# A nanobody against a bacterial DUF1330 protein

How does a binder grip a surface where greasy leucines lie among glutamines and serines? This site, formed by helices and loops of a bacterial DUF1330 domain-containing protein, mixes both kinds. Covering the leucines calls for nonpolar side chains, yet any polar group buried along the way needs a hydrogen-bonding partner to replace the water it loses.

The target sequence: MNKQNLSRRQFLGSSSAAGLAIASGLGVTQSANAHVVEINAISPTQEQLQEFLALPEQPVVMVNLLKFKADGGAAEYAKYSAGVGPLLEKVGARIIFSSTTAMCFLGNGDWDAIALVEYPRPAALLQMSSSPEYQAIAGFRQDGLAGQINYAVWQNA

The starting nanobody, 120 residues long: QVQLQESGGGLVQPGGSLRLSCAASGLTGSILYMSWYRQAPGKERELVATTFYYFGGEQYADSVKGRFTISRDNAKNTVSLQMNSLKPEDTAVYYCNLMTIDLDTTEEYWGQGTQVTVSS

Predicted starting complex, target first:
């Protein structure tokens, strides 16, 4: 097996603004989506993924804002949660905060749960996500969620 | 050595259909995504469609939504682009693009391109 150190390359082209998921039913009424934060994204755009891979090689916290499907979504997501812990450990990641939303105190967010997961490096998330073991449980996450927003953040001292 | 083998380009009348295919071989890591790009004469290369392996889902350029469908065969590491309702504006060289990850190293690969010409 070749162990050559392959460096990350920049994309040759920029992604179009179509990285937003207009595949949602929201594309029917364009005015309803002005200035609305995307809540139904399933995957990053190529541009978002490239920017993530270009982050410094240091610990990163992934903020997960989760909205469950009304008809059993939380139970389906729990199947994912039961399986993901060992996979996080394999890449050196850990859940640093897990929660259930009690109420939206200010603003109009309607999130059911917030979770913070620390990864030792941005690439660790992708190593886990691309593994066969993760892919075996990824469907439980997708089937459980009505929507999500993820942020990559730096933890301040 | 990673290689991308493209096929399916050609000449078609407006309103017609073509199916592009791209097979990846020689992989030493995992596929993060496969994409189709296109480049018309005098223009920059632009993203057409992407299929993501680990997140699931697809991304499409606005100009092709509803007309093009990207699909994949994981067992053969092959991606296809079904192009329907083709327009003269779709005329371009179409390139297969592959992003891989091996441990914590990513690498990008490009095919040689296949010509699609939509002309009456």
């Amino acid at each position: 097996m070749n162990k050559q150190n392959l460096s990350r390359r920049q994309f040759l082209g920029s992604s179009s603004a179509a990285g937003l998921a207009i595949a949602s039913g929201l594309g029917v009424t364009q005015s309803a989506n002005a200035h609305v934060v995307e809540i139904n994204a399933i995957s990053p755009t190529q541009e978002q993924l490239q920017e993530f891979l270009a982050l410094p090689e240091q610990p990163v916290v992934m903020v997960n804002l989760l909205k469950f499907k009304a008809d059993g979504g939380a139970a389906e997501y729990a199947k994912y949660s039961a399986g993901v812990g060992p996979l996080l450990e394999k890449v050196g990641a850990r859940i640093i905060f897990s929660s259930t939303t009690a109420m939206c105190f200010l603003g109009n967010g309607d999130w059911d749960a917030i979770a913070l997961v620390e990864y030792p490096r941005p690439a660790a998330l992708l190593q886990m996500s691309s593994s066969p073991e993760y892919q075996a449980i990824a469907g439980f996450r997708q089937d459980g969620l009505a929507g999500q927003i993820n942020y990559a953040v730096w933890q301040n001292a | 050595q990673v290689q991308l083998q493209e096929s399916g380009g050609g000449l078609v009348q407006p309103g017609g259909s073509l199916r592009l295919s791209c097979a990846a071989s020689g992989l030493t890591g995992s596929i993060l995504y496969m994409s189709w790009y296109r480049q018309a004469p005098g223009k920059e290369r632009e993203l057409v469609a992407t299929t993501f392996y680990y997140f699931g889902g697809e991304q499409y350029a606005d100009s092709v939504k509803g007309r093009f469908t990207i699909s994949r065969d994981n067992a053969k590491n092959t991606v296809s682009l079904q192009m329907n309702s083709l327009k003269p504006e779709d005329t371009a060289v179409y390139y297969c693009n592959l992003m891989t990850i091996d441990l914590d190293t990513t690498e990008e690969y490009w095919g040689q391109g296949t010509q699609v010409t939509v002309s009456s």

All structures and outcomes here come from computation, and none has been measured. Residues are numbered sequentially along each chain, not by an antibody scheme. Each mutant makes one change to the running best, which at first is the starting nanobody.

1. What does Y53T, in the binder's CDR2, do? Computed binding stays about level. Tyr53 only grazes the target's Gln135, and threonine makes no lasting contact. The pose shifts: the binder's Tyr54 trades packing against target Leu126 for Gln135, and its Phe55 meets target Leu49. The ring at 53 seems to contribute little. The starting design remains the running best.

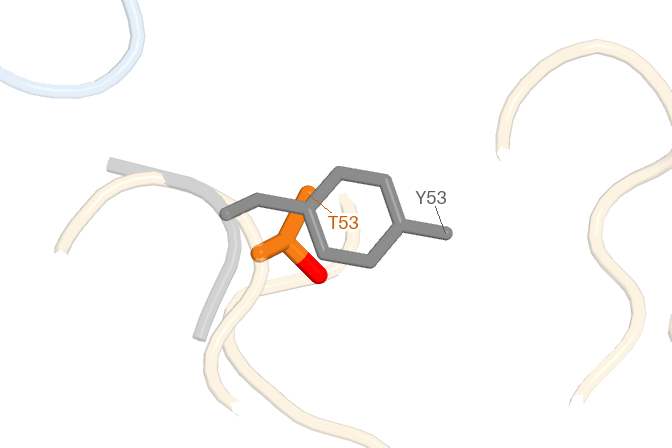
Y53T, with no target residue near enough to draw; in the close-ups the old side chain is gray, the new one orange and target residues blue. Dashes in these pictures mark polar contacts in a single prediction; the text goes by what most predictions agree on, which may be fewer bonds.

2. What happens with Y54D, next along CDR2? The mutant is more likely to bind, by the model. Tyr54 lies against the target's Leu49, Leu126, Ser129 and Ser130, with a backbone hydrogen bond to Gln135. Aspartate covers less, but touches and hydrogen-bonds to Ser129. Elsewhere, the binder's Ser30 gains a hydrogen bond to the backbone of target Ser130, and its Phe52 reaches target Pro44. A smaller residue may let the neighboring loops settle closer. Y54D is carried forward.

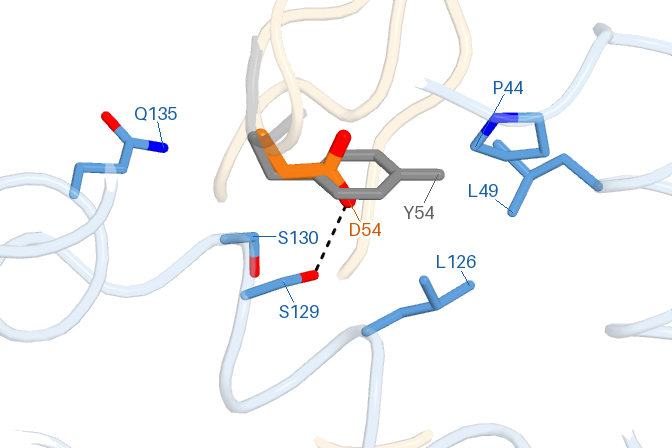
Y54D with target residues Leu49, Leu126, Ser129, Ser130 and Gln135.

3. How does T50M, also in CDR2, fare? Computed binding goes down sharply. Thr50 hydrogen-bonds to the target's Gln46, as do the binder's Ser35 and Tyr37. With methionine, the model cannot place the nanobody reliably, so there are no new contacts to read. A longer side chain with no hydroxyl probably both crowds the glutamine and deprives it of a partner. Thr50 stays.

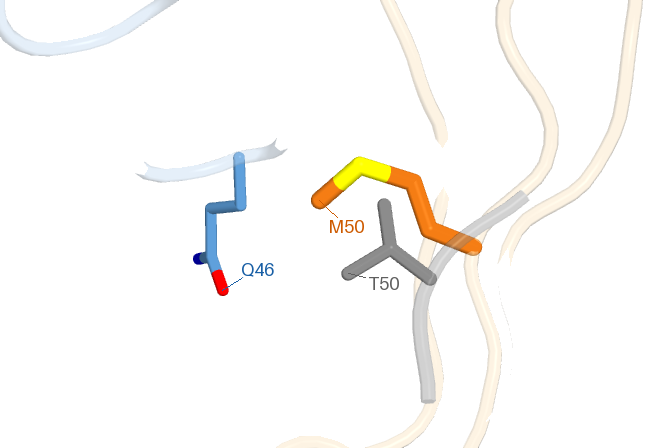
T50M beside the target's Gln46.

4. What follows from G57V in the same loop? By the model, this mutant is far less likely to bind. Gly57 just brushes the target's Ile42 and Ser43, and valine leaves the complex without a dependable predicted arrangement. Glycine allows close approaches and backbone angles that a branched residue resists, and either could matter here. The change is dropped.

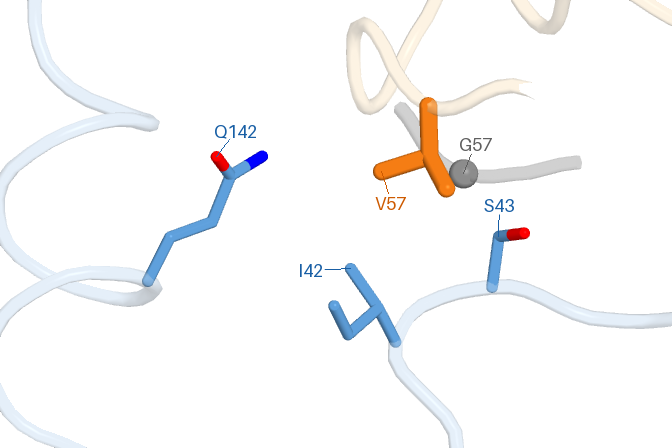
G57V near the target's Ile42, Ser43 and Gln142.

5. What is the effect of Y33K in CDR1? Computed binding falls steeply. Tyr33 rests against the target's Gln46 and Leu49 and hydrogen-bonds to Gln50, serving both halves of the site's chemistry. The lysine mutant yields no trustworthy docking. A flexible, charged chain is presumably a poor substitute for a broad ring tipped with a hydroxyl. The running best keeps Tyr33.

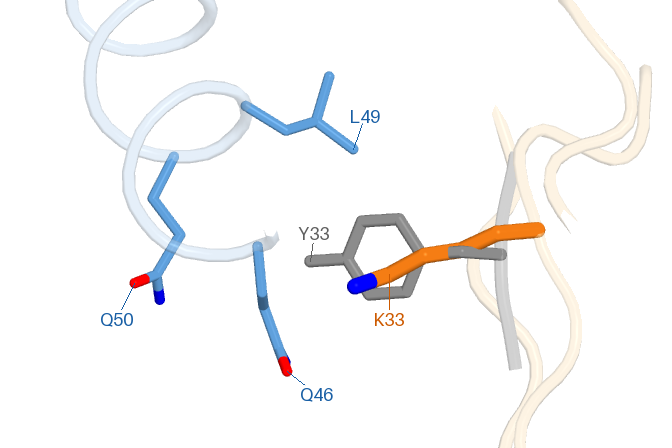
Y33K with the target's Gln46, Leu49 and Gln50.

6. Does I101V, in CDR3, make a difference? It makes the design less likely to bind, by the model. Ile101 sits against the target's Leu126, whereas valine, one carbon shorter, only skims Leu126 and Ser130. Nonpolar packing depends on close fit, so the lost reach is the likely cost. Ile101 is retained.

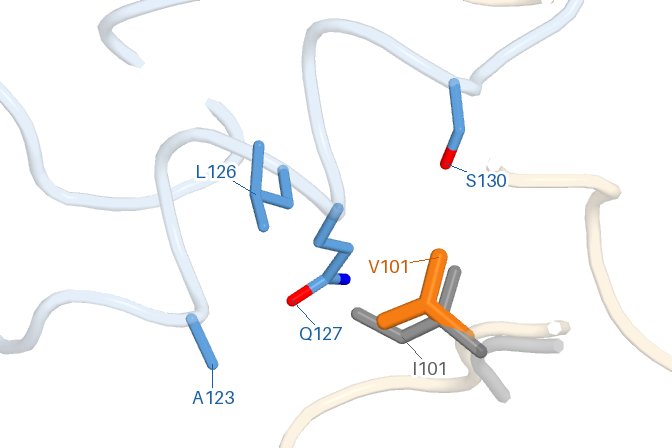
I101V among target residues Ala123, Leu126, Gln127 and Ser130.

7. What does D54T do in CDR2? Computed binding hardly moves. Threonine gives up aspartate's hydrogen bond to the target's Ser129, but touches Ser129 and Ser130 and bonds through its backbone to Gln135. The binder's Tyr53 also gains a backbone bond to Gln135 and its Phe55 meets target Leu125, while its Asp104 loses packing against target Arg121. These exchanges may cancel, and a negative charge at 54 appears unnecessary. The running best keeps Asp54.

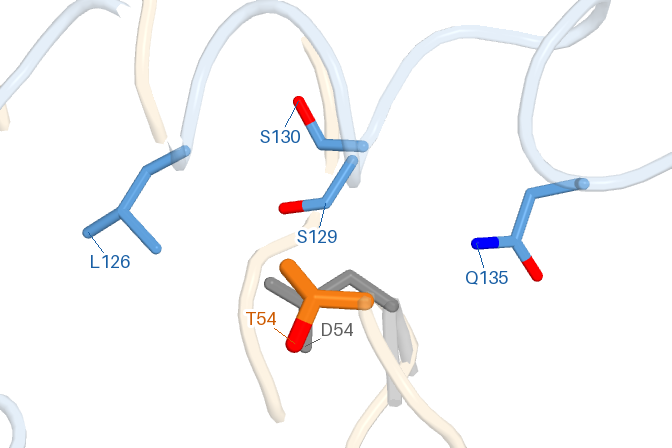
D54T with the target's Leu126, Ser129, Ser130 and Gln135.

8. How does the CDR2 change F52S turn out? The mutant is much less likely to bind, by the model. Phe52 spreads across the target's Ser43, Pro44, Thr45, Gln46 and Leu49, while serine holds on to none of them. The binder's Tyr53 gains a backbone bond to target Gln135, but its Leu47 and Thr50 lose their contacts with Gln46, and its Ile101 leaves Leu126. Removing this nonpolar bulk seems to loosen the surrounding interface. Serine is not adopted.

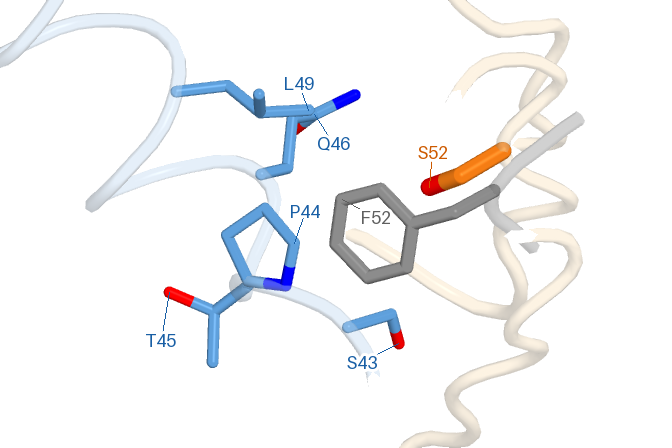
F52S beside the target's Ser43, Pro44, Thr45, Gln46 and Leu49.

9. What comes of Q59T, at the end of CDR2? Computed binding goes down. Gln59 lies against the target's Thr45 and hydrogen-bonds to the backbone of Gln46. Threonine is polar too, but makes no persistent contact, probably because it is too short. The bond from the binder's Ser30 to the backbone of target Ser130 also disappears. Gln59 remains.

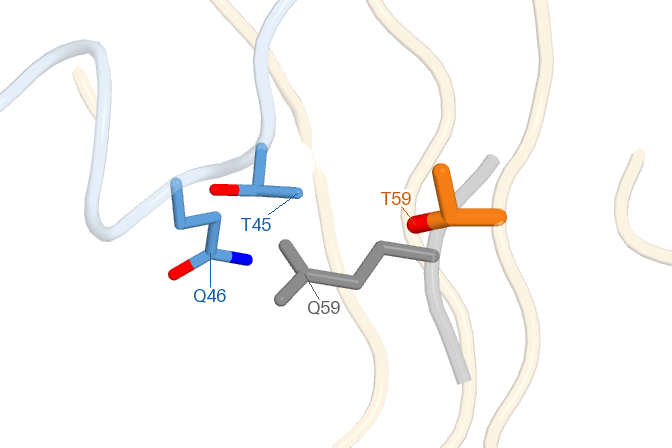
Q59T near the target's Thr45 and Gln46.

10. Where does S30N, in CDR1, leave the design? Computed binding goes up. Ser30 touches the target's Ser130 and hydrogen-bonds to its backbone. Asparagine keeps the touch without the bond, and the binder's Phe52 loses contact with target Pro44. These contacts do not explain the gain. The mutant, carrying Y54D and S30N, becomes the running best.

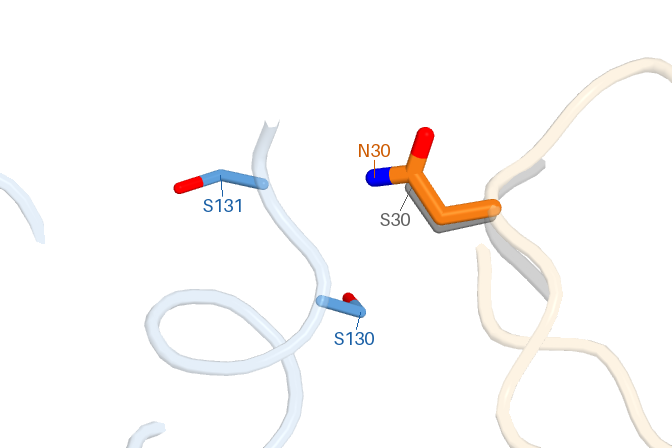
S30N by the target's Ser130 and Ser131, with the old binder laid onto the new pose.

11. What does F52N do in CDR2? By the model, the mutant is less likely to bind. In the running best, Phe52 covers the target's Ser43, Thr45 and Gln46, whereas asparagine only grazes Pro44 and Leu49. The binder's Ile101 picks up target Ala123, but its Thr50 loses the hydrogen bond to Gln46, as it does with serine at 52. A small polar residue again seems unable to support this patch. The change is set aside.

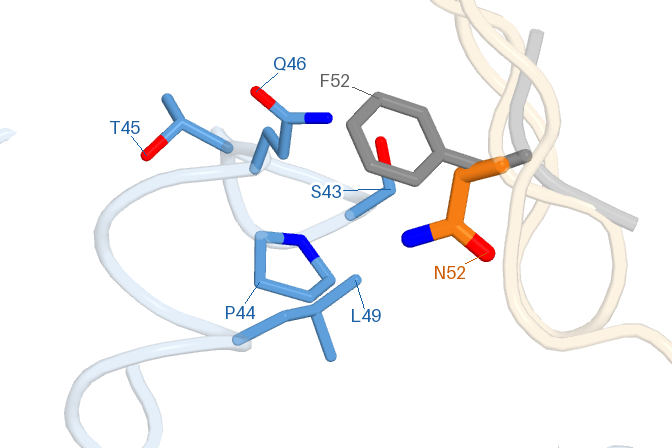
F52N with target residues Ser43, Pro44, Thr45, Gln46 and Leu49.

12. How does L32F, in CDR1, compare? Computed binding drops a long way. Leu32 makes only glancing contact with the target's Leu126 and Ser130, and with phenylalanine the model finds no convincing placement for the binder. Light contact need not mean spare room: the rigid ring may collide with the target or disturb the binder's own loops. Leu32 stays.

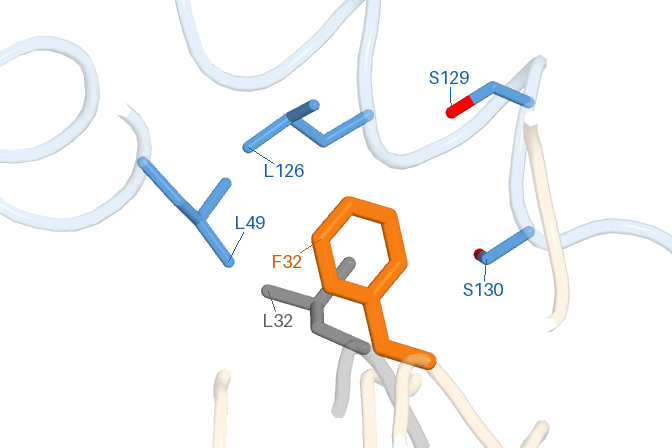
L32F near the target's Leu49, Leu126, Ser129 and Ser130.

13. What is the result of F52I in CDR2? The design is more likely to bind, by the model. Where phenylalanine covers the target's Ser43, Thr45 and Gln46, isoleucine nestles against Gln46 and Leu49. A backbone hydrogen bond to target Ser43 passes from the binder's Gly56 to Gly57, and its Asp104 loses packing against target Arg121. Taken with serine and asparagine, this suggests that position 52 needs a sizeable nonpolar side chain, though not a ring. F52I joins the running best.

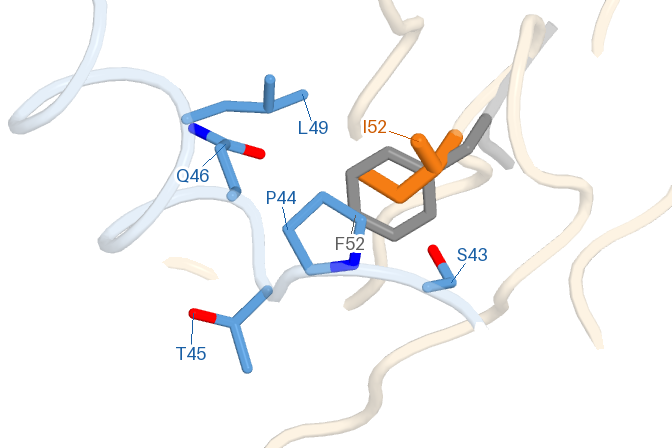
F52I beside the target's Ser43, Thr45, Gln46 and Leu49.

14. What about D54P in CDR2? Computed binding is essentially unchanged. Asp54 touches the target's Ser129 and Ser130 and hydrogen-bonds to Ser129 and, through its backbone, Gln135. Proline loses these bonds and leans on Leu126 and Ser130. The binder's Tyr53 and Asn30 gain bonds involving backbone atoms to target Gln135 and Gln127, respectively. Its Ile52 moves from target Gln46 and Leu49 to Thr45, and its Phe55 leaves Leu126. Since aspartate, threonine and proline fare alike, compactness may matter more here than any particular bond. Asp54 is kept.

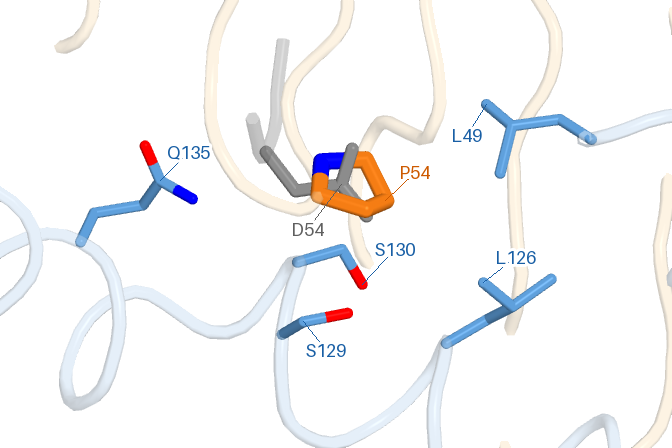
D54P with the target's Leu126, Ser129, Ser130 and Gln135.

15. What does Y33H do in CDR1? This mutant is far less likely to bind, by the model. Histidine touches and hydrogen-bonds to the target's Gln46, but lacks tyrosine's contact with Leu49 and its bond to Gln50. The binder's Thr50 also loses hold of Gln46, and its Ile52 of Leu49. Like lysine, the smaller, more polar ring apparently cannot supply tyrosine's combination of surface and reach. Tyr33 stays.

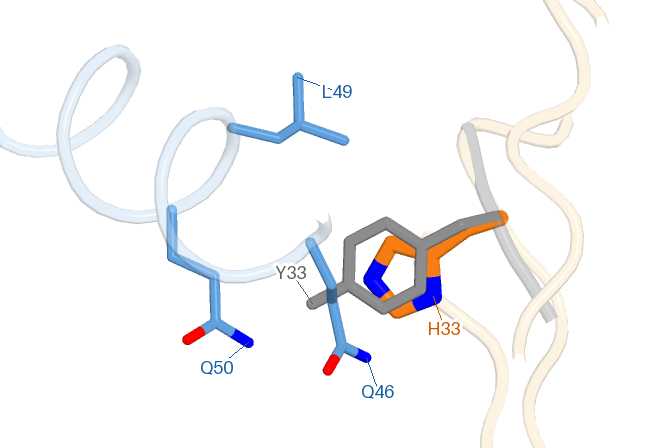
Y33H with the target's Gln46, Leu49 and Gln50.

The best design overall is mutant 13, which combines Y54D, S30N and F52I. By the model, it is far more likely to bind than the starting nanobody, and its interface is predicted with confidence.

The final sequence: QVQLQESGGGLVQPGGSLRLSCAASGLTGNILYMSWYRQAPGKERELVATTIYDFGGEQYADSVKGRFTISRDNAKNTVSLQMNSLKPEDTAVYYCNLMTIDLDTTEEYWGQGTQVTVSS

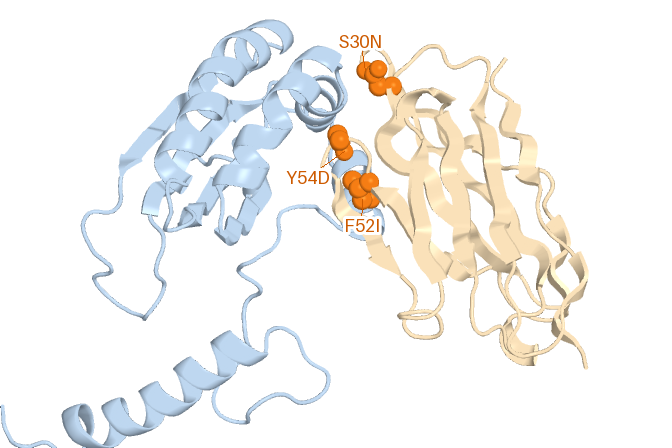
The final complex, with the target pale blue, the binder pale orange and the side chains that differ from the start as orange spheres.

The predictions favor a binder that surrounds the target's Gln46 with hydrogen-bonding partners and covers its Leu49 and Leu126 with closely fitted nonpolar groups. On the binder, that means tyrosine at 33, threonine at 50, a long polar glutamine at 59, and isoleucine at both 52 and 101. Position 54, facing target Ser129 and Ser130, does well with a compact residue. Asparagine is preferred to serine at 30 for unclear reasons, and 53 tolerates losing its ring. The binder's Ser35, Tyr37 and Phe55, and the salt bridge from its Asp104 to target Arg121, also contribute contacts, though no mutant tests them.

The predictions argue against added bulk at binder positions 32, 50 and 57, shorter side chains at 59 and 101, small polar residues at 52, and lysine or histidine in place of Tyr33.